# A two-helix minibinder against ribosomal RNA small subunit methyltransferase G

The binder covered two helical stretches and an adjoining loop on ribosomal RNA small subunit methyltransferase G from Acidithiobacillus, a surface where aromatic rings and alanines lay among charged side chains. All structures and binding effects here were computed rather than measured, and may be mistaken.

Target: MTKPELSSQALHARLNAGLVALGLDRTVGAEQRDLLIHYVALLQRWNATHNLTAVRDPLEMVPRHLLDSLAVLPYLPEGAVVDIGSGAGLPGIPLAICCPAQAFTLVEPAAKRVAFLRYAIADLGLTNVQVAPQGSEDYHPDLLPDVIISRATAPLARLDAMTRHLQGPHTWVLAQKGPGVGEELTDWPRAASLHITRRDLAVPGLPPRFLLSWRIPVATP

Starting binder, 64 residues: NEELERLFEFLEKQFEKAMDALEEVDEAMKASGNGDEELKETKKIIEKEFDILAAMMHKVRLSM

In silico complex, binder last:
């Protein structure tokens, strides 16, 4: 029995079990799962020479990259999505694979990461994803997004500031965070006025993960 | 289709060559302090090559 065959079976088994644990086993179909595992293979291949992500083991990529990203699905609003500081395409590419009817823009300034993103979009055959090769503050779309999402390590206050020009009256901001998010909220004076929703995500195989969401308050009539 | 697979592999190799060139340019820019305008222009050309190659690869993949 060859290592490539065992590795593919192990990756699919871990993904399948994680999707059951997330309640997504009927939402994410077989073709989407194949694309997700293909994306892990691309990450593994490119990470060997380009340092795209700190996670090197493809079995660890399943919870740390795929399941962490897909845990957002039940809370992802409809409409156009902008992934700020997308890096290697996280969470944008996993979400785009599972949401083929939504348009995704991956905002990323680093040339090597942009090259990977364009390669991955091409090789996976994704038709609902484009790359904006700019920093967040330099990204000026004609139409404001319906959703801004980020897994970037920047503090919440910084994410809010660097995306304020993208936040329309209907735009949701979604931020994925780990432990320490409580201190970030305490250290951010504006947080109280935003009515931020915090969701505890039970991502299989990971320490505690959280989704923070807000929208610019609409004036009451 | 076997012809589309060979074309995709050819484009993939060209993409890898562009990545090697980008790494060489990035190393040269570090050595010169990142102010060399000739190297910055070369980097932009390589980035345009990525755009072209990725677009061609995408069309080939979608035809398969």
């Amino acid at each position: 029995m060859t290592k490539p065959e065992l590795s593919s079976q192990a990756l699919h088994a871990r993904l399948n079990a994680g999707l059951v644990a997330l309640g997504l086993d009927r939402t994410v179909g077989a073709e989407q799962r194949d694309l997700l595992i293909h994306y892990v293979a691309l990450l593994q291949r490119w990470n060997a020479t380009h340092n795209l992500t700190a996670v090197r083991d493809p079995l660890e990529m399943v919870p740390r990259h795929l399941l962490d990203s897909l845990a957002v699905l039940p809370y992802l609003p409809e409409g156009a999505v902008v992934d700020i500081g997308s890096g290697a395409g996280l969470p944008g590419i996993p979400l785009a694979i599972c949401c083929p009817a939504q348009a995704f823009t991956l905002v990323e300034p680093a040339a090597k990461r942009v090259a990977f993103l364009r390669y991955a979009i091409a090789d996976l055959g994704l038709t609902n994803v484009q790359v904006a090769p700019q920093g967040s503050e330099d990204y000026h779309p004609d139409l404001l997004p319906d959703v801004i999402i980020s897994r970037a390590t920047a503090p919440l206050a910084r994410l809010d500031a660097m995306t304020r020009h993208l936040q329309g009256p209907h735009t949701w901001v979604l931020a994925q965070k780990g432990p320490g998010v409580g201190e970030e909220l305490t250290d951010w004076p504006r947080a109280a006025s935003l009515h931020i929703t915090r969701r505890d995500l039970a991502v299989p195989g990971l320490p505690p993960r959280f989704l923070l969401s807000w929208r610019i308050p609409v004036a009451t009539p | 289709n076997e012809e589309l697979e060979r074309l995709f592999e050819f484009l993939e190799k060209q993409f890898e060559k562009a990545m090697d060139a980008l790494e060489e340019v990035d190393e040269a820019m570090k050595a010169s302090g990142n102010g060399d305008e000739e190297l910055k222009e070369t980097k932009k050309i390589i980035e345009k090559e990525f755009d072209i190659l990725a677009a061609m690869m995408h069309k080939v993949r979608l035809s398969m």

Each design made one change to the baseline, the best binder up to that point.

## The aromatic patch and its charged borders

The first design put serine in place of the binder's Phe15, which lay against target Trp46, Ala115 and Tyr119. With this change, the complex was predicted to form far less readily. No reliable docking emerged, probably because serine was too small and polar to cover that hydrophobic patch.

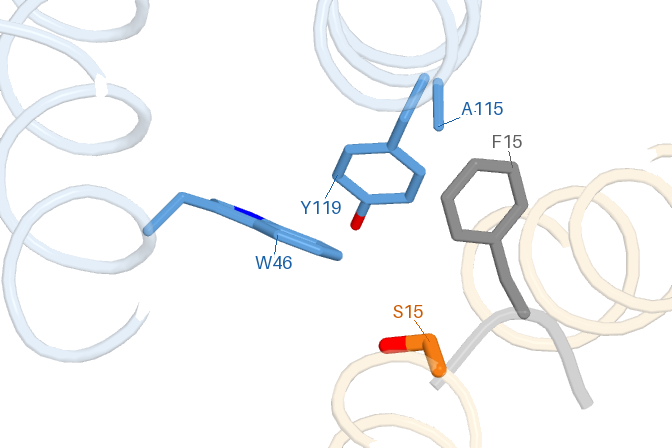
Serine in place of Phe15 near target Trp46, Ala115 and Tyr119, with the old side chain gray, the new one orange and the target blue. Here and below, any dashes link polar atoms that lie close in one sampled model; the description keeps to bonds found in a majority of the models.

On the second helix, asparagine went in place of Arg61, which made a salt bridge and a backbone hydrogen bond with target Asp123. Due to this change, the modelled interaction was undermined. Asparagine hydrogen-bonded to the backbone of target Ala122 and Asp123, so the missing charge was the likely cost.

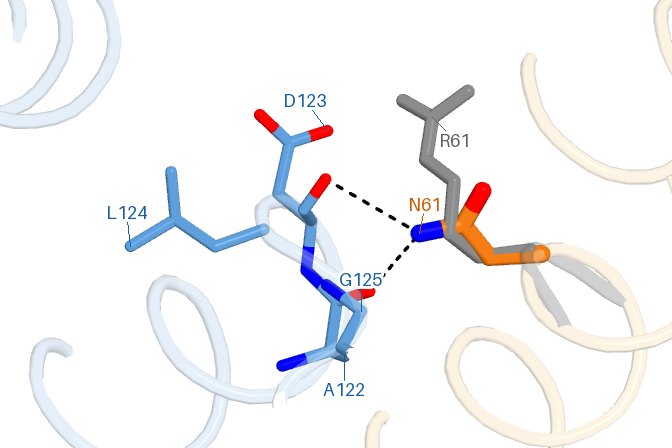
Asparagine in place of Arg61, with target Ala122 through Gly125.

Tyrosine in place of the binder's Asp51 altered a side chain that lay against target Arg118 and formed a salt bridge with it. The predicted interaction suffered badly. The binder's placement became uncertain, and a bulky neutral ring presumably suited this spot less than an acid.

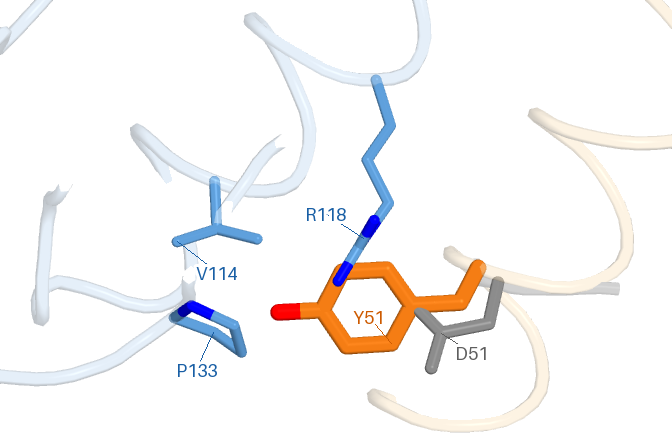
Tyrosine in place of Asp51, overlaid on the baseline pose, with target Val114, Arg118 and Pro133.

Next came arginine in place of Phe15, the ring facing target Trp46, Ala115 and Tyr119. In the model, this left the binder far worse at binding. There was no trustworthy pose, which, together with serine, suggested that the patch needed hydrophobic character as well as bulk.

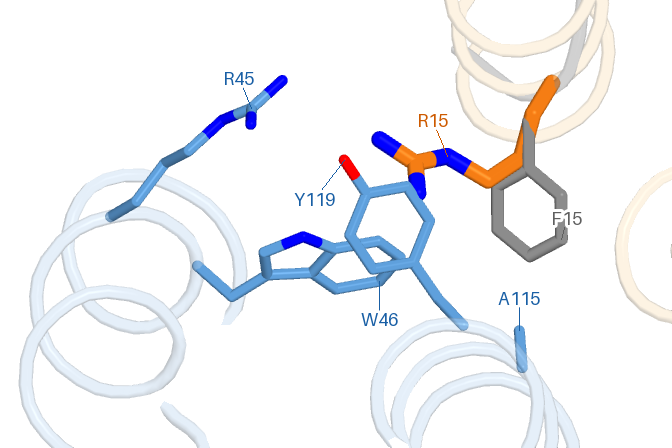
Arginine in place of Phe15, overlaid on the baseline pose, with target Arg45, Trp46, Ala115 and Tyr119.

The binder's Glu12 formed a salt bridge with target Arg45 and both hydrogen-bonded to and leaned on Tyr119. With serine in its place, the binder ended up much weaker in the prediction. It found no convincing position, plausibly because serine lacked the reach and charge to serve both partners.

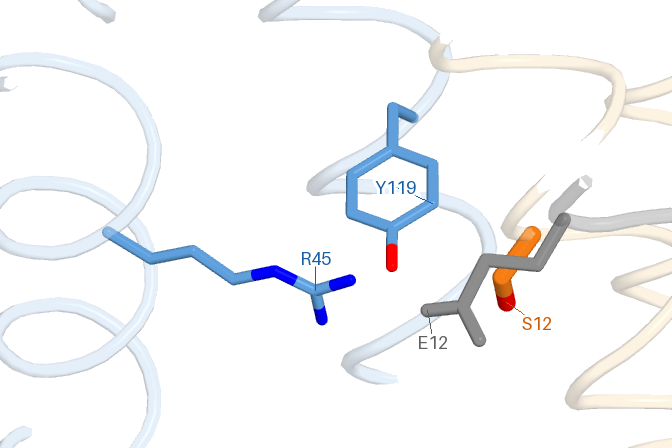
Serine in place of Glu12, with target Arg45 and Tyr119.

Another design had aspartate in place of the binder's Phe50, which rested on target Ala115. This complex was expected to form less readily. Aspartate only grazed the alanine, and the binder's Met19 picked up that contact while its Leu22 lost target Lys112. A carboxylate was probably poor cover for a methyl group.

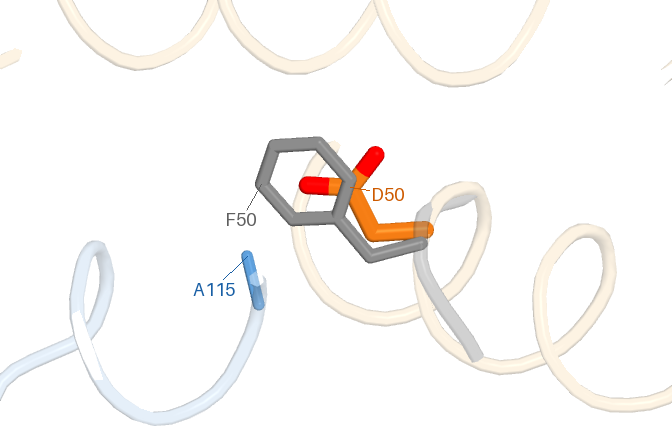
Aspartate in place of Phe50, with target Ala115.

## The first helix opposite target Asp123

Valine went in place of the binder's Phe8, whose ring lay against target Asp123. The change severely undermined the computed interaction. Valine scarcely reached Asp123, and although the binder's Met19 and Met57 gained contacts, its Glu16 lost a salt bridge to target Arg45, and its Leu22 and Glu47 also lost contacts. The smaller side chain may have let the helices shift.

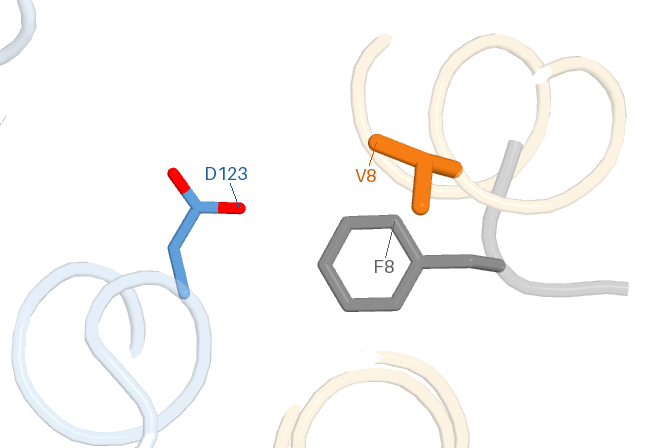
Valine in place of Phe8, with target Asp123.

Tryptophan in place of Phe8 set a different ring against the same aspartate. The predicted interaction benefited, and this design became the baseline. Target Asp123 remained the only partner, so the contacts did not explain the gain, though the broader ring may have fitted more snugly.

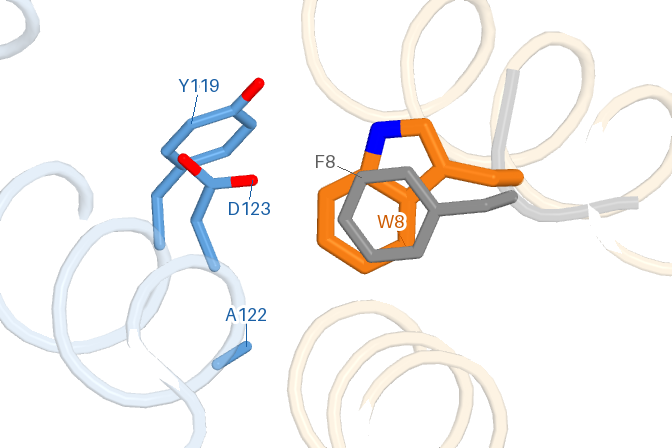
Tryptophan in place of Phe8, with target Tyr119, Ala122 and Asp123.

Then came asparagine in place of Trp8, the new ring on target Asp123. In the model, the binder appeared far worse at binding. Asparagine made no lasting contact, the binder's Arg61 lost its salt bridge to Asp123 and its packing on Ala122, and its Glu12 lay near the like charge of Asp123. A large ring here seemed to support the surrounding polar contacts.

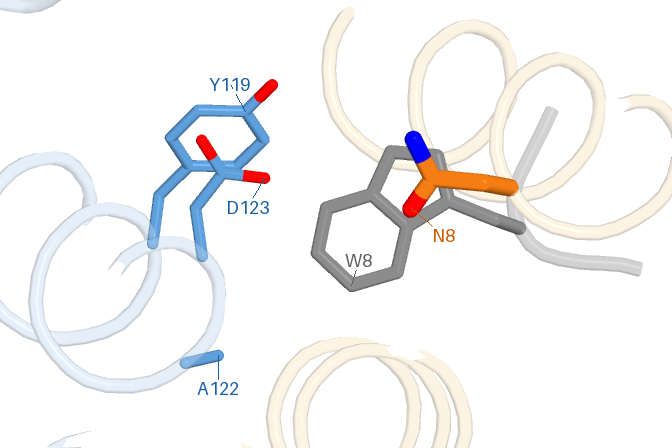
Asparagine in place of Trp8, with target Tyr119, Ala122 and Asp123.

## The two ends of the interface

The binder's Glu23 hydrogen-bonded to target His50. With alanine in its place, predicted binding ended up much like the baseline's, and the change was not kept. Alanine had no consistent partner, suggesting that the hydrogen bond contributed little.

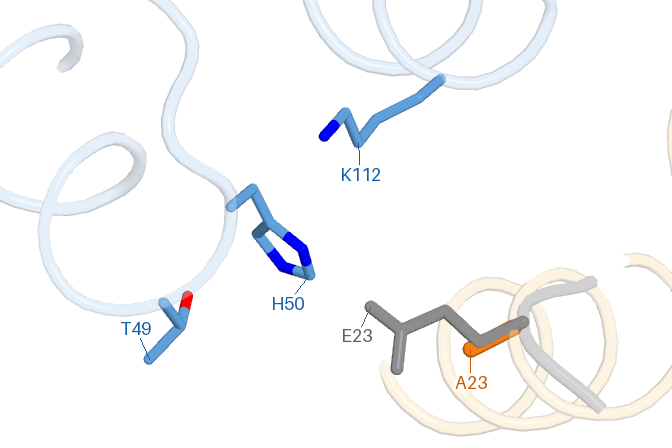
Alanine in place of Glu23, with target Thr49, His50 and Lys112.

At the other end, lysine went in place of the binder's His58, which touched target Ala122 and Gly125 and hydrogen-bonded to the Leu126 backbone. The complex was predicted to form less readily. Lysine kept that bond and the Ala122 contact but traded Gly125 for Thr127. A flat ring perhaps fitted the loop better than a flexible chain.

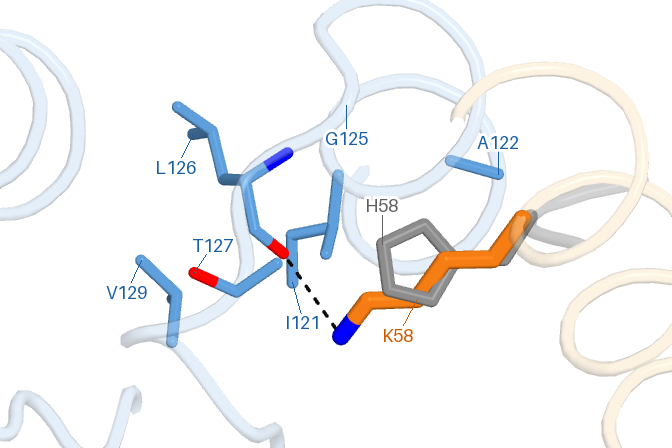
Lysine in place of His58, with target Ala122, Gly125, Leu126 and Thr127.

Serine in place of the binder's Glu47 shortened a side chain that rested on target Ala111. The modelled interaction was essentially undisturbed, and the baseline stood. Serine merely brushed Ala111, so that contact was probably dispensable.

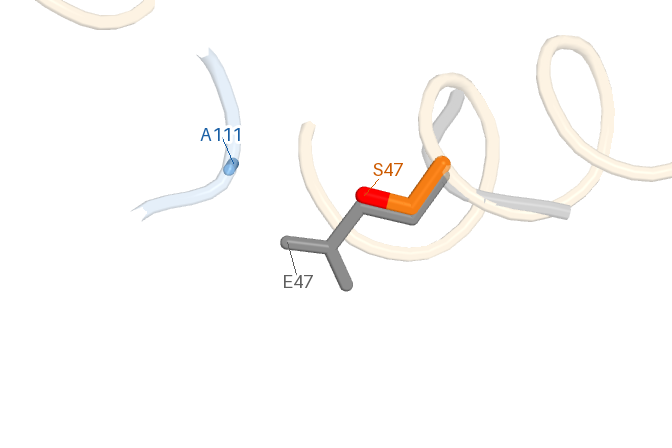
Serine in place of Glu47, with target Ala111.

The next design had tyrosine in place of the binder's Arg61, which now lay against target Ala122 and Asp123 besides making its salt bridge and backbone hydrogen bond. The computed interaction suffered heavily. No dependable pose resulted; tyrosine could not pair with the aspartate's charge, and its rigid ring may have been hard to accommodate.

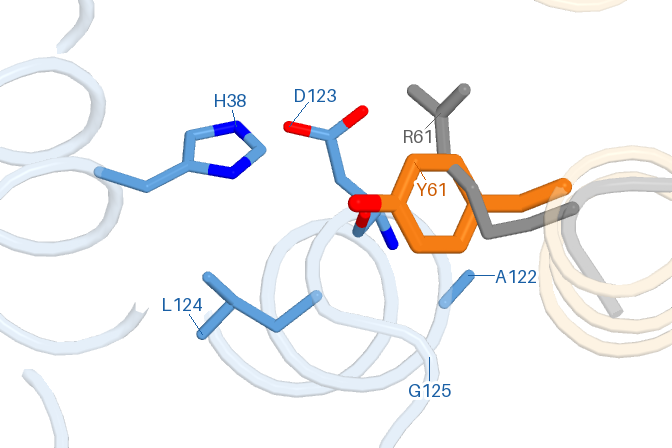
Tyrosine in place of Arg61, overlaid on the baseline pose, with target His38 and Ala122 through Gly125.

Valine in place of Arg61 put a small hydrophobic group at those same contacts. In the model, it left the binder worse at binding, though less so than tyrosine. It only skimmed target Ala122, Asp123 and Gly125, and the loss of both polar interactions was the likely reason.

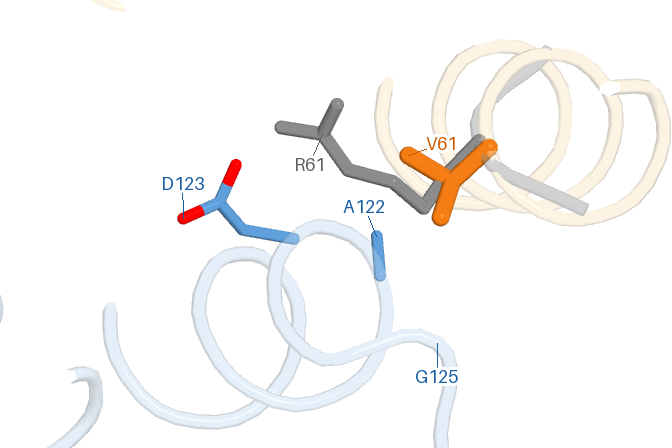
Valine in place of Arg61, with target Ala122, Asp123 and Gly125.

## Opposite the target's charged side chains

The binder's Asp51 still lay against target Arg118 in a salt bridge. With glutamate in its place, the binder ended up stronger in the prediction, and this became the baseline. Glutamate packed against Arg118 without a clear salt bridge, so the contacts left the gain unexplained. Its extra length may have improved the fit while preserving the negative charge.

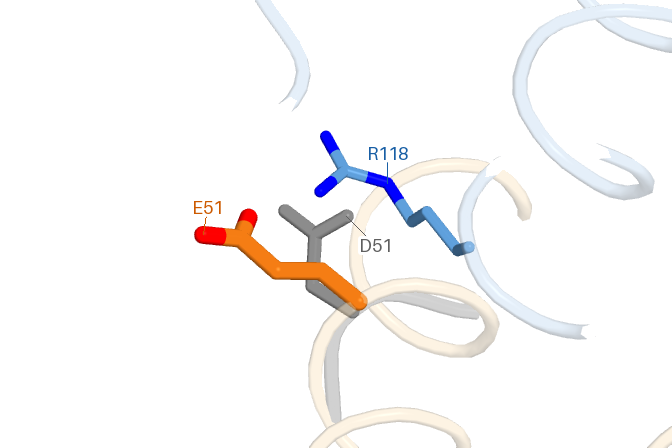
Glutamate in place of Asp51, with target Arg118.

Aspartate went in place of the binder's Glu23, the hydrogen-bond partner of target His50. The complex was expected to form about as readily, so glutamate stayed. Aspartate made a salt bridge to target Lys112 instead; as with alanine, the position seemed to matter little.

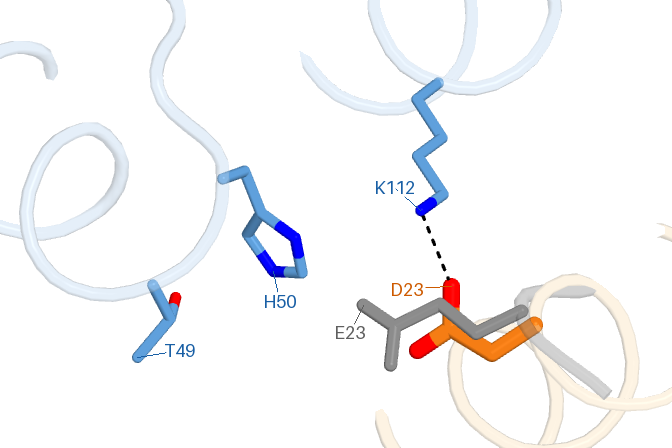
Aspartate in place of Glu23, with target Thr49, His50 and Lys112.

Aspartate in place of the binder's Glu47 shortened the acid lying on target Ala111. The predicted interaction was largely undisturbed, and the baseline was retained. A salt bridge to target Arg118 appeared, but competition from water may have left it little net value.

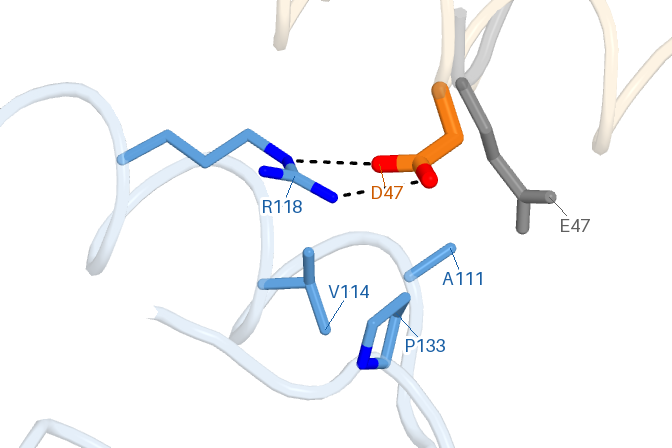
Aspartate in place of Glu47, with target Ala111, Val114, Arg118 and Pro133.

Tyrosine in place of Arg61 was also tested alongside Glu51, with the arginine still making its salt bridge and backbone hydrogen bond to target Asp123. The modelled interaction suffered greatly. This time the ring settled against target Asp123, Leu124 and Gly125. The binder's Glu16 gained a salt bridge to target Arg45 and its His58 reached Thr127, while its Leu62 lost Gly125. These new contacts apparently could not replace the arginine's.

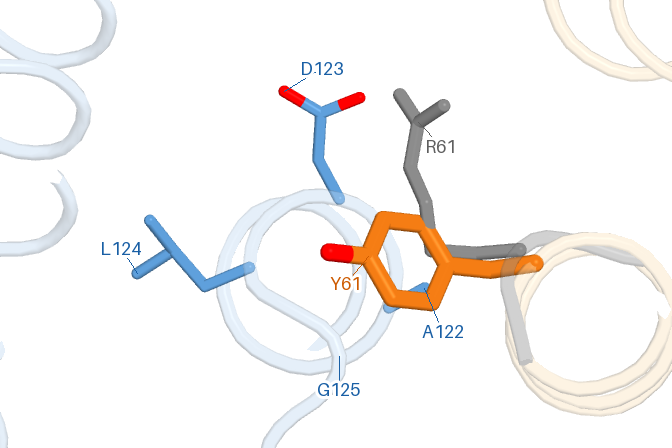
Tyrosine in place of Arg61, with target Ala122 through Gly125.

## The interface as a whole

The best design carried tryptophan in place of Phe8 and glutamate in place of Asp51. It had a confidently modelled interface and was predicted to bind far better than the starting binder.

Final binder: NEELERLWEFLEKQFEKAMDALEEVDEAMKASGNGDEELKETKKIIEKEFEILAAMMHKVRLSM

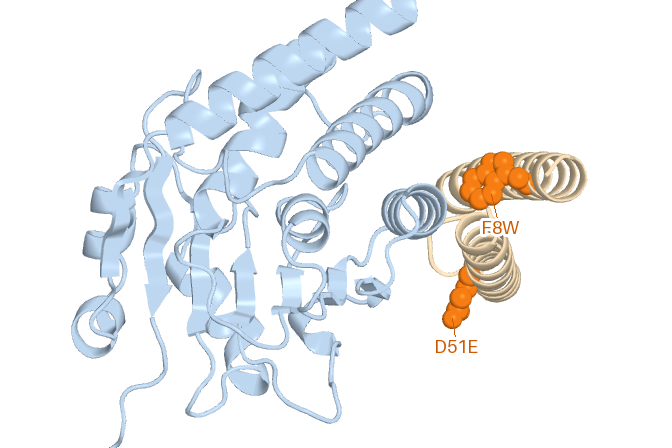
The final complex, with the target pale blue, the binder pale orange and the changed side chains as orange spheres.

The predictions favored hydrophobic rings at binder positions 15 and 50, covering target Ala115 and, for position 15, Trp46 and Tyr119. Position 8, over target Asp123, wanted a large aromatic, with tryptophan the best tested. Around these, they favored Glu12 facing target Arg45 and Tyr119, Glu51 facing Arg118, Arg61 paired with Asp123, and His58 against the loop.

They argued against small or charged replacements for the rings, serine at 12, lysine at 58, tyrosine at 51 and neutral residues at 61. Binder positions 23 and 47 tolerated every change tried, and new salt bridges there brought no predicted gain.